Binder mutations against phenol hydroxylase P2 protein

The target is phenol hydroxylase P2 protein from Bacillales: MAVVGERSRYVGVDLTNGHVTDAVIESVEQDNPSAKITRFPGYAKVEAIEKLVINRETVEEALGEEWDTEDLQLIVTSYYGFIREWDDDQIIIQWDNV

The starting minibinder is: SLAFGRRVIQQLLSAFRFYVEHFKNPAEVRRATRAFRDFLGNELPRAFREFLKGPQNKKARVRFMVAAQRRLQRIYREANQ

Modelled complex:
Amino acid sequence: MAVVGERSRYVGVDLTNGHVTDAVIESVEQDNPSAKITRFPGYAKVEAIEKLVINRETVEEALGEEWDTEDLQLIVTSYYGFIREWDDDQIIIQWDNV
Amino acid sequence: SLAFGRRVIQQLLSAFRFYVEHFKNPAEVRRATRAFRDFLGNELPRAFREFLKGPQNKKARVRFMVAAQRRLQRIYREANQ
Repeated sequence: MAVVGERSRYVGVDLTNGHVTDAVIESVEQDNPSAKITRFPGYAKVEAIEKLVINRETVEEALGEEWDTEDLQLIVTSYYGFIREWDDDQIIIQWDNV
Repeated sequence: SLAFGRRVIQQLLSAFRFYVEHFKNPAEVRRATRAFRDFLGNELPRAFREFLKGPQNKKARVRFMVAAQRRLQRIYREANQ
């Protein structure tokens, strides 16, 4: 059966290049089945279909050190979608359309 | 600080461009643009001045940024009605 007109609604963030961004990407790829990463010279676009979850614990595993979720704000250049949750353990960006 | 404020504005502009691509027609875009201009020119500067009067730790900064993004979400929802 062909799904005519099917379109994925990506949500996500653009992150400045760097070591923390690389760890966030590793975390996102582990925790988001639909993760799509696109690298550009100055930043990375990190996307997932409908919902992106960034988990503190998996970022810390990838970094090899402690990481505060609030520090994501320092490297984000753009948010795409609606910030549903941002607490000490996770950040959730989700399409919340009527 | 001024650097934080500029970052929030840049993030809002990028998010708004994203939302504009998801409207169904030009009338929705015009309503959203009008509301967004008013938000950036009036509501946000006033809210930022109030933010500067209180604690400016990491949690307070994230709360301010999230509130600003959620206001933009509401602008999108209202224009899309």

All structures and binding changes described here are computed predictions, not experimental observations.

The first candidate makes F18->T and R77->Y in the starting binder, our initial parent. F18 rests on target Y80 and W95, while R77 forms a salt bridge and a backbone hydrogen bond with target D96. Taken together, the mutations are predicted to disfavor binding, and the parent stays. T18 only grazes target Y80 and Y77 has no lasting partner, so lost aromatic packing, lost charge pairing or both may be responsible.

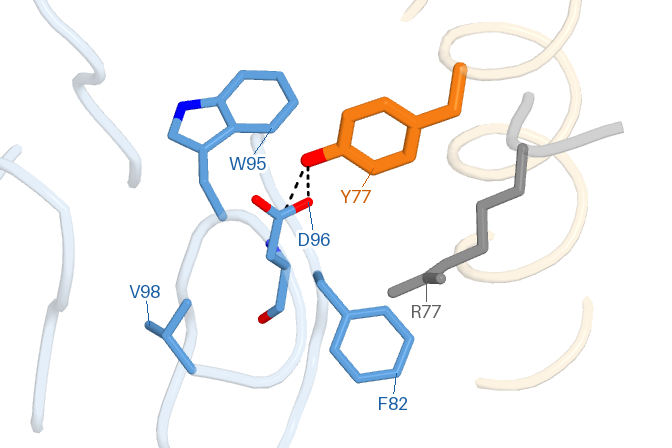
Binder R77->Y, with the old side chain gray, the new one orange, and target F82, W95, D96 and V98 blue. Only one of the repeated predictions is pictured each time, with dashes for its possible hydrogen bonds; the description keeps to bonds found in a majority of the models.

The next candidate combines H22->I and V62->R. H22 lies against target W95, and V62 against target E70 and W86. If both are applied, predicted binding goes down sharply. No reliable bound arrangement emerges, so contacts cannot explain the result.

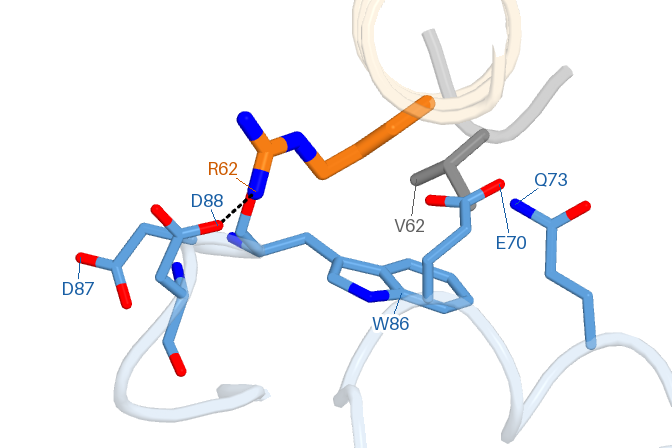
Binder V62->R with target E70, Q73 and W86.

R7->Y replaces an arginine in helix 1 that hydrogen bonds to the backbone of target L74. If it is made, binding is expected to be far poorer. Y7 bonds to the backbone of target V76, while binder Q11 trades its bonds to target Q73 and V76 for the backbone of T77 and S78. The rigid ring may disturb its neighbor's polar network.

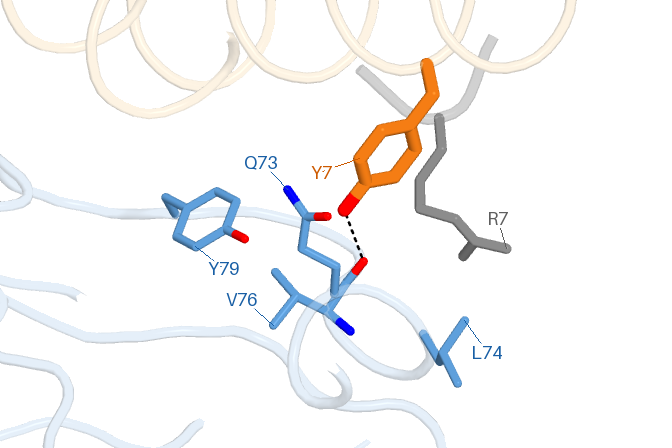
Binder R7->Y with target Q73, L74 and V76.

R70->L and R77->G change two arginines in helix 3. R70 bonds to the backbone of target I83 and R84, and R77 pairs with target D96. Under these mutations, modelled affinity moves steeply downward. L70 merely brushes target I83, and G77 target N97. Neither has a side chain that can replace those bonds, and glycine may also loosen the helix.

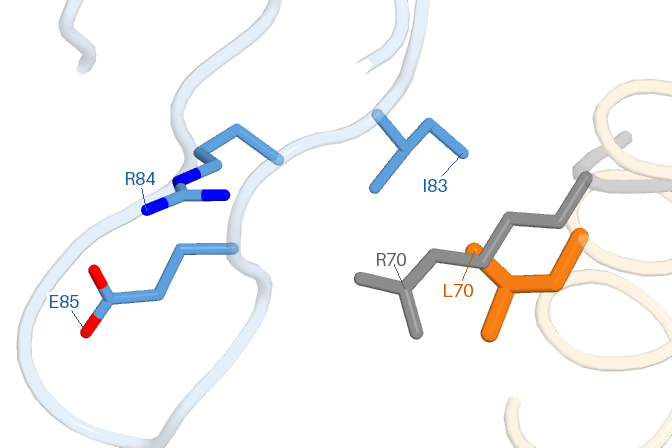
Binder R70->L with target I83, R84 and E85.

Binder Q73->E alters a glutamine that sits against target F82 and hydrogen bonds to D96. This variant is predicted to bind better than the parent, and replaces it. E73 keeps the packing but loses the bond. Binder S14 shifts its bond from target S78 to the Y79 backbone, and binder F18 reaches target G81. The negative charge may suit nearby target R84.

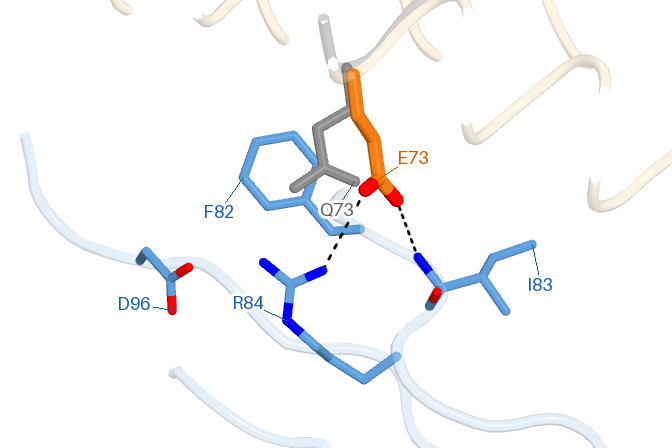
Binder Q73->E with target F82, R84 and D96.

R7->L and R70->M exchange arginines that, in this parent, bond to the target backbone at L74 and V76, and at I83 and R84, respectively. As a pair, they strongly disfavor predicted binding. L7 hardly reaches target Q73 and V76, and M70 holds no stable contact. Exposed backbone probably needs hydrogen bond donors, which these side chains lack.

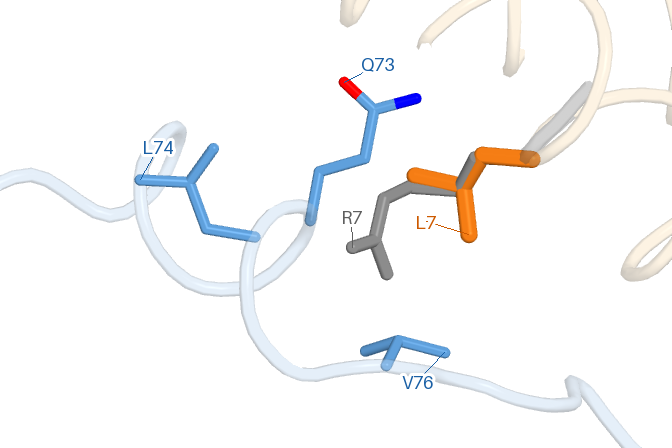
Binder R7->L with target Q73, L74 and V76.

R70->W and R77->V revisit helix 3, where R70 bonds to the backbone of target I83 and R84, and R77 pairs with target D96 close to the like-charged R84. With both applied, computed binding goes down. W70 retains the I83 bond, plausibly through its ring NH, but V77 loses steady contact. Any relief of repulsion seems insufficient to repay the missing polar interactions.

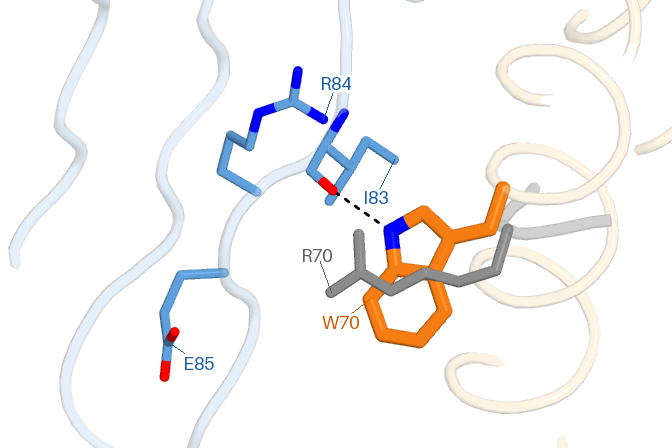
Binder R70->W with target I83, R84 and E85.

Next come Q11->L and M65->I. Q11 bonds to target Q73 and the V76 backbone and touches Y79, while M65 lies among target Q73, Y79, I83 and W86. If both are made, binding is expected to be better, and this candidate becomes the parent. L11 spreads along target V76, T77, S78 and Y79, and binder A15 also meets Y79. I65 keeps only target W86. Leucine's nonpolar packing is a plausible reason, although the pair does not separate the two effects.

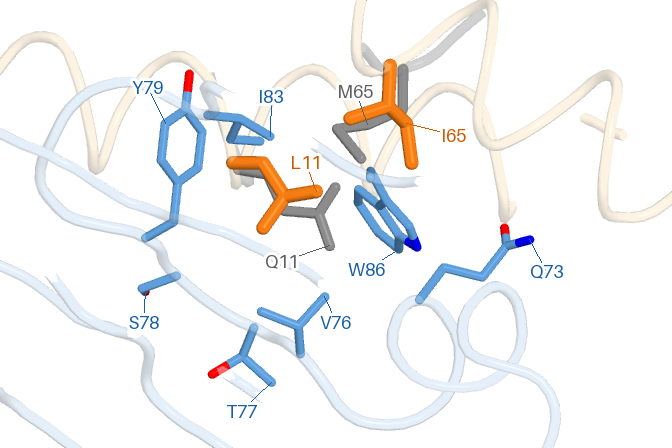
Binder Q11->L and M65->I with target V76, T77, S78, Y79 and W86.

L11->R changes the leucine lying along target V76 to Y79. It comes with Y19->I, at a tyrosine that bonds to the backbone of target G81 and contacts G81, F82 and W95. Under these mutations, predicted affinity moves downward. R11 bonds to the target V76 backbone but packs only against T77 and Y79, while I19 keeps target F82 and W95 and loses G81. Thinner coverage of this stretch may explain the decline.

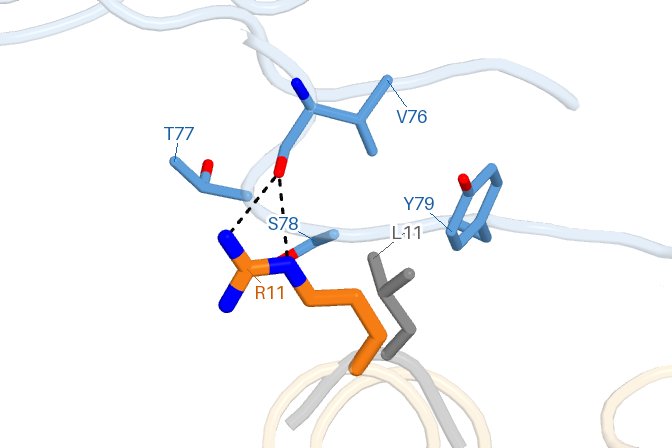
Binder L11->R with target V76, T77, S78 and Y79.

Y19->K replaces the same tyrosine, alongside N80->D at a residue that just skims target N97 and V98. The variant is modelled as a worse binder than the parent. K19 only brushes target F82, and D80 finds no regular partner. A flexible, charged lysine is probably a poor substitute for a ring on this aromatic patch, though N80->D may contribute.

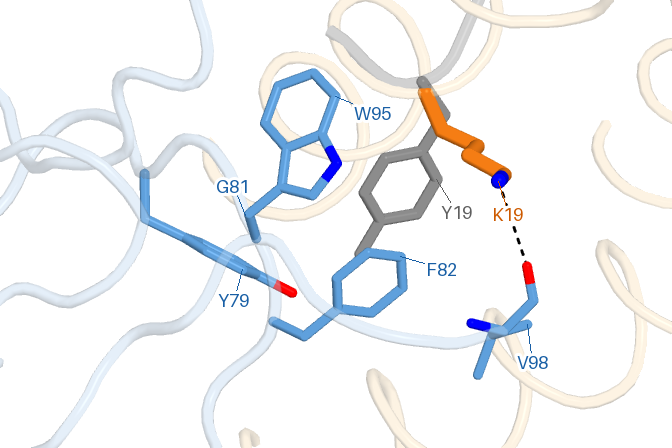
Binder Y19->K with target G81, F82 and W95.

H22->S changes a histidine that now bonds to the backbone of target S8 and leans on S8 and W95. On its own, it appears binding-neutral in the prediction, and the parent is retained. S22 still touches target W95, while binder F18 and E21 pick up target R9, the latter through a salt bridge. These gains may offset the loss of S8.

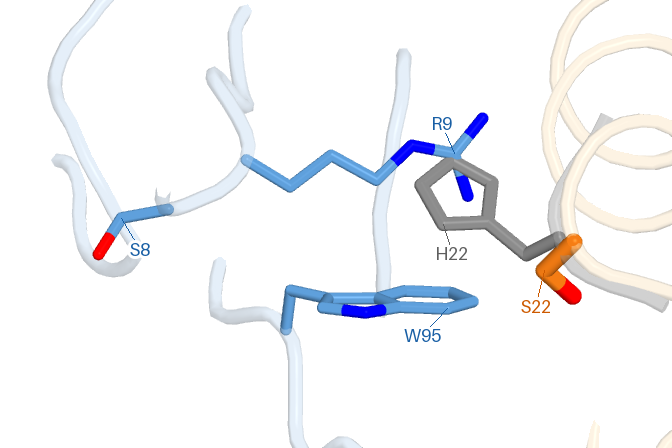
Binder H22->S with target S8, R9 and W95.

The following candidate carries L11->V and F18->V. L11 covers target V76 to Y79, and F18 covers target Y80, G81 and W95. If both are applied, predicted binding falls a long way. V11 reaches only target Y79, and V18 only target Y80. Being nonpolar is apparently not enough, as valine seems too short to span these surfaces.

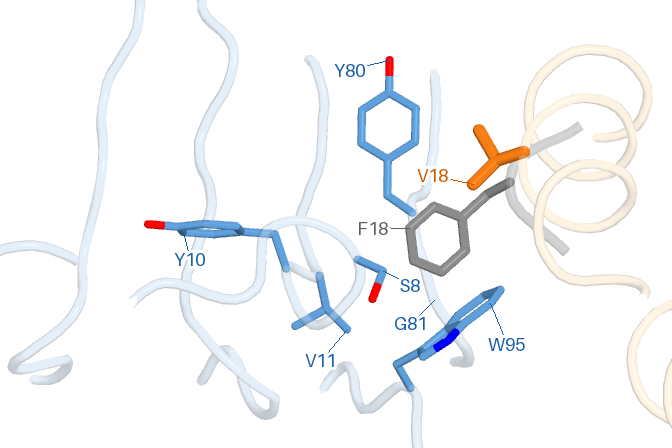
Binder F18->V with target Y80, G81 and W95.

Y19->F and V62->Y alter the tyrosine bonded to the target G81 backbone and the valine against target E70 and W86. With both made, binding is expected to be much poorer. F19 keeps target F82 and W95 but lacks the hydroxyl for that bond. Y62 bonds to target T69 and contacts E70, W86 and D87, yet the binder shifts and its L11 loses target V76, T77 and S78. Bulk at position 62 may displace the binder, which would also fit V62->R, but neither mutation is tested alone.

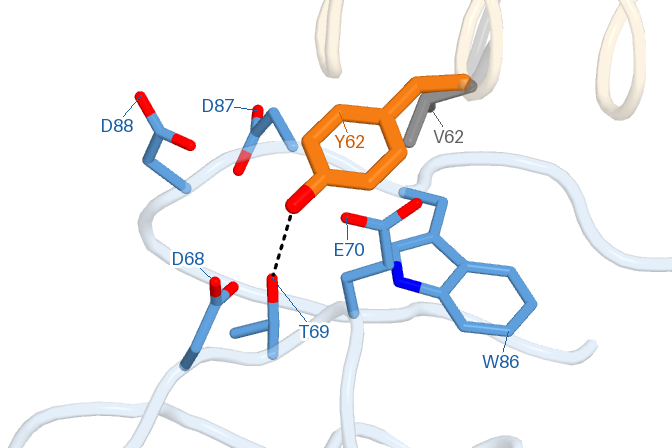
Binder V62->Y, with the old binder laid onto the new pose, beside target T69, E70, W86 and D87.

H22->N and Q69->D change the histidine beside target S8 and W95 and a glutamine that touches target I83 and bonds to its backbone. Under this pair, computed affinity hardly moves, and the parent stays. N22 bonds to target R9 and keeps W95. D69 preserves the target I83 interactions, adds a bond to Y79, and meets Y79 and F82. The cost of burying a charge may cancel the added contacts.

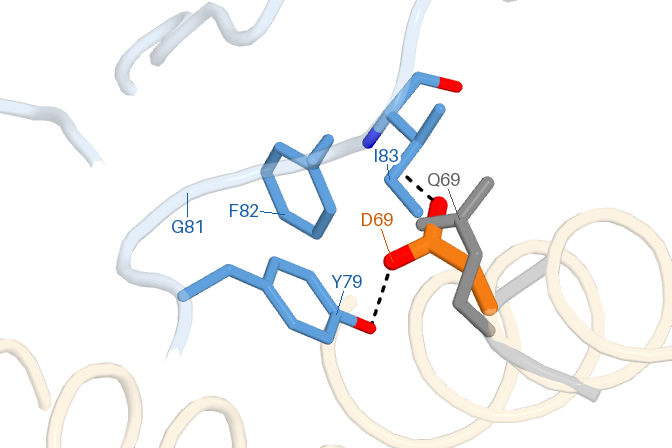
Binder Q69->D with target Y79, F82 and I83.

L11->R now appears alone, again replacing the leucine along target V76 to Y79. This variant is predicted to bind far worse than the parent. R11 bonds to the target V76 backbone and touches T77 and Y79, but binder S14 and A15 lose their hold on target Y79. The site seems to prefer leucine's packing to a long, charged donor. Contacts do not explain why the drop is milder with Y19->I present.

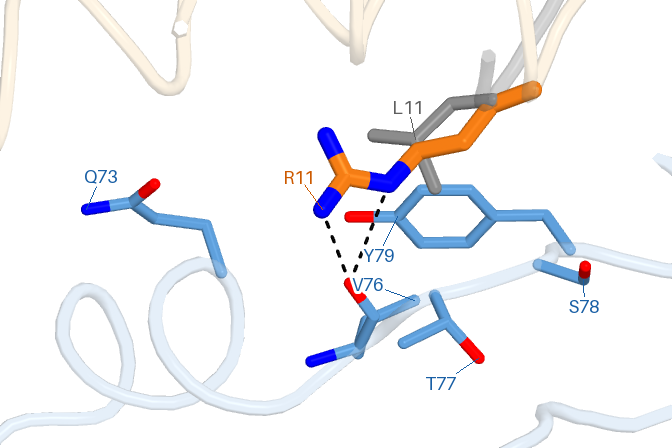
Binder L11->R with target Q73, V76, T77 and Y79.

Another candidate pairs R7->Q with Q69->A. In this parent R7 only grazes target Q73 and V76, while Q69 touches target I83 and bonds to its backbone. Together, the mutations are predicted to favor binding, and both are kept. Q7 bonds to the backbone of target Q73 and V76 and also to the Q73 side chain, while A69 still contacts target I83. Binder F4 gains packing and binder R61 a hydrogen bond at target Q73, and binder R70 bonds to the target I83 backbone. Glutamine may offer a donor of suitable length, though its share of the gain is not isolated.

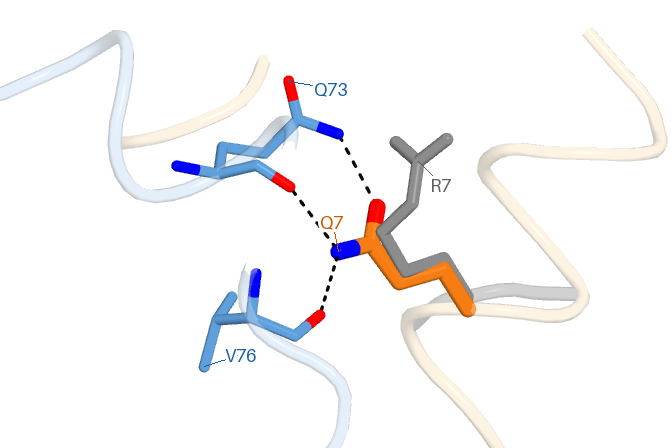
Binder R7->Q with target Q73 and V76.

The best design overall carries R7->Q, Q11->L, M65->I, Q69->A and Q73->E, and is predicted to bind far better than the start: SLAFGRQVIQLLLSAFRFYVEHFKNPAEVRRATRAFRDFLGNELPRAFREFLKGPQNKKARVRFIVAAARRLERIYREANQ

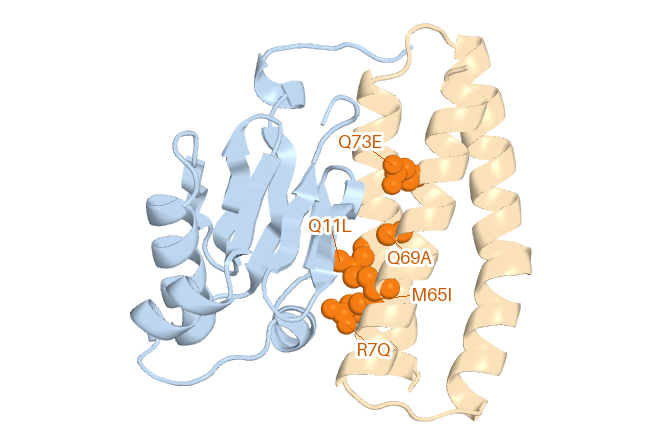
The final complex, with the target pale blue, the binder pale orange, and side chains that differ from the start as orange spheres.

On binder helix 1, the predictions favor glutamine at 7 to bond with target Q73 and V76, and leucine at 11 to cover target V76 to Y79. They favor aromatic rings at 18 and 19 against target Y80, F82 and W95, with a tyrosine hydroxyl at 19 for the target G81 backbone. Binder position 22 tolerates small polar residues.

On helix 3, they favor a compact nonpolar residue at 62 against target W86, glutamate at 73, which pairs with target R84 in the final design, and arginines at 70 and 77 for the target's strand backbone and D96. Alanine suffices at 69. Binder K58 and K59 pair with target D68, E70, D71 and D88, although neither lysine is varied.

The clearest things to avoid are tyrosine at binder position 7 and arginine at 11, each tested alone. Paired mutations also argue against shrinking 11 or 18, replacing Y19, adding bulk at 62, or giving up the arginines at 70 and 77.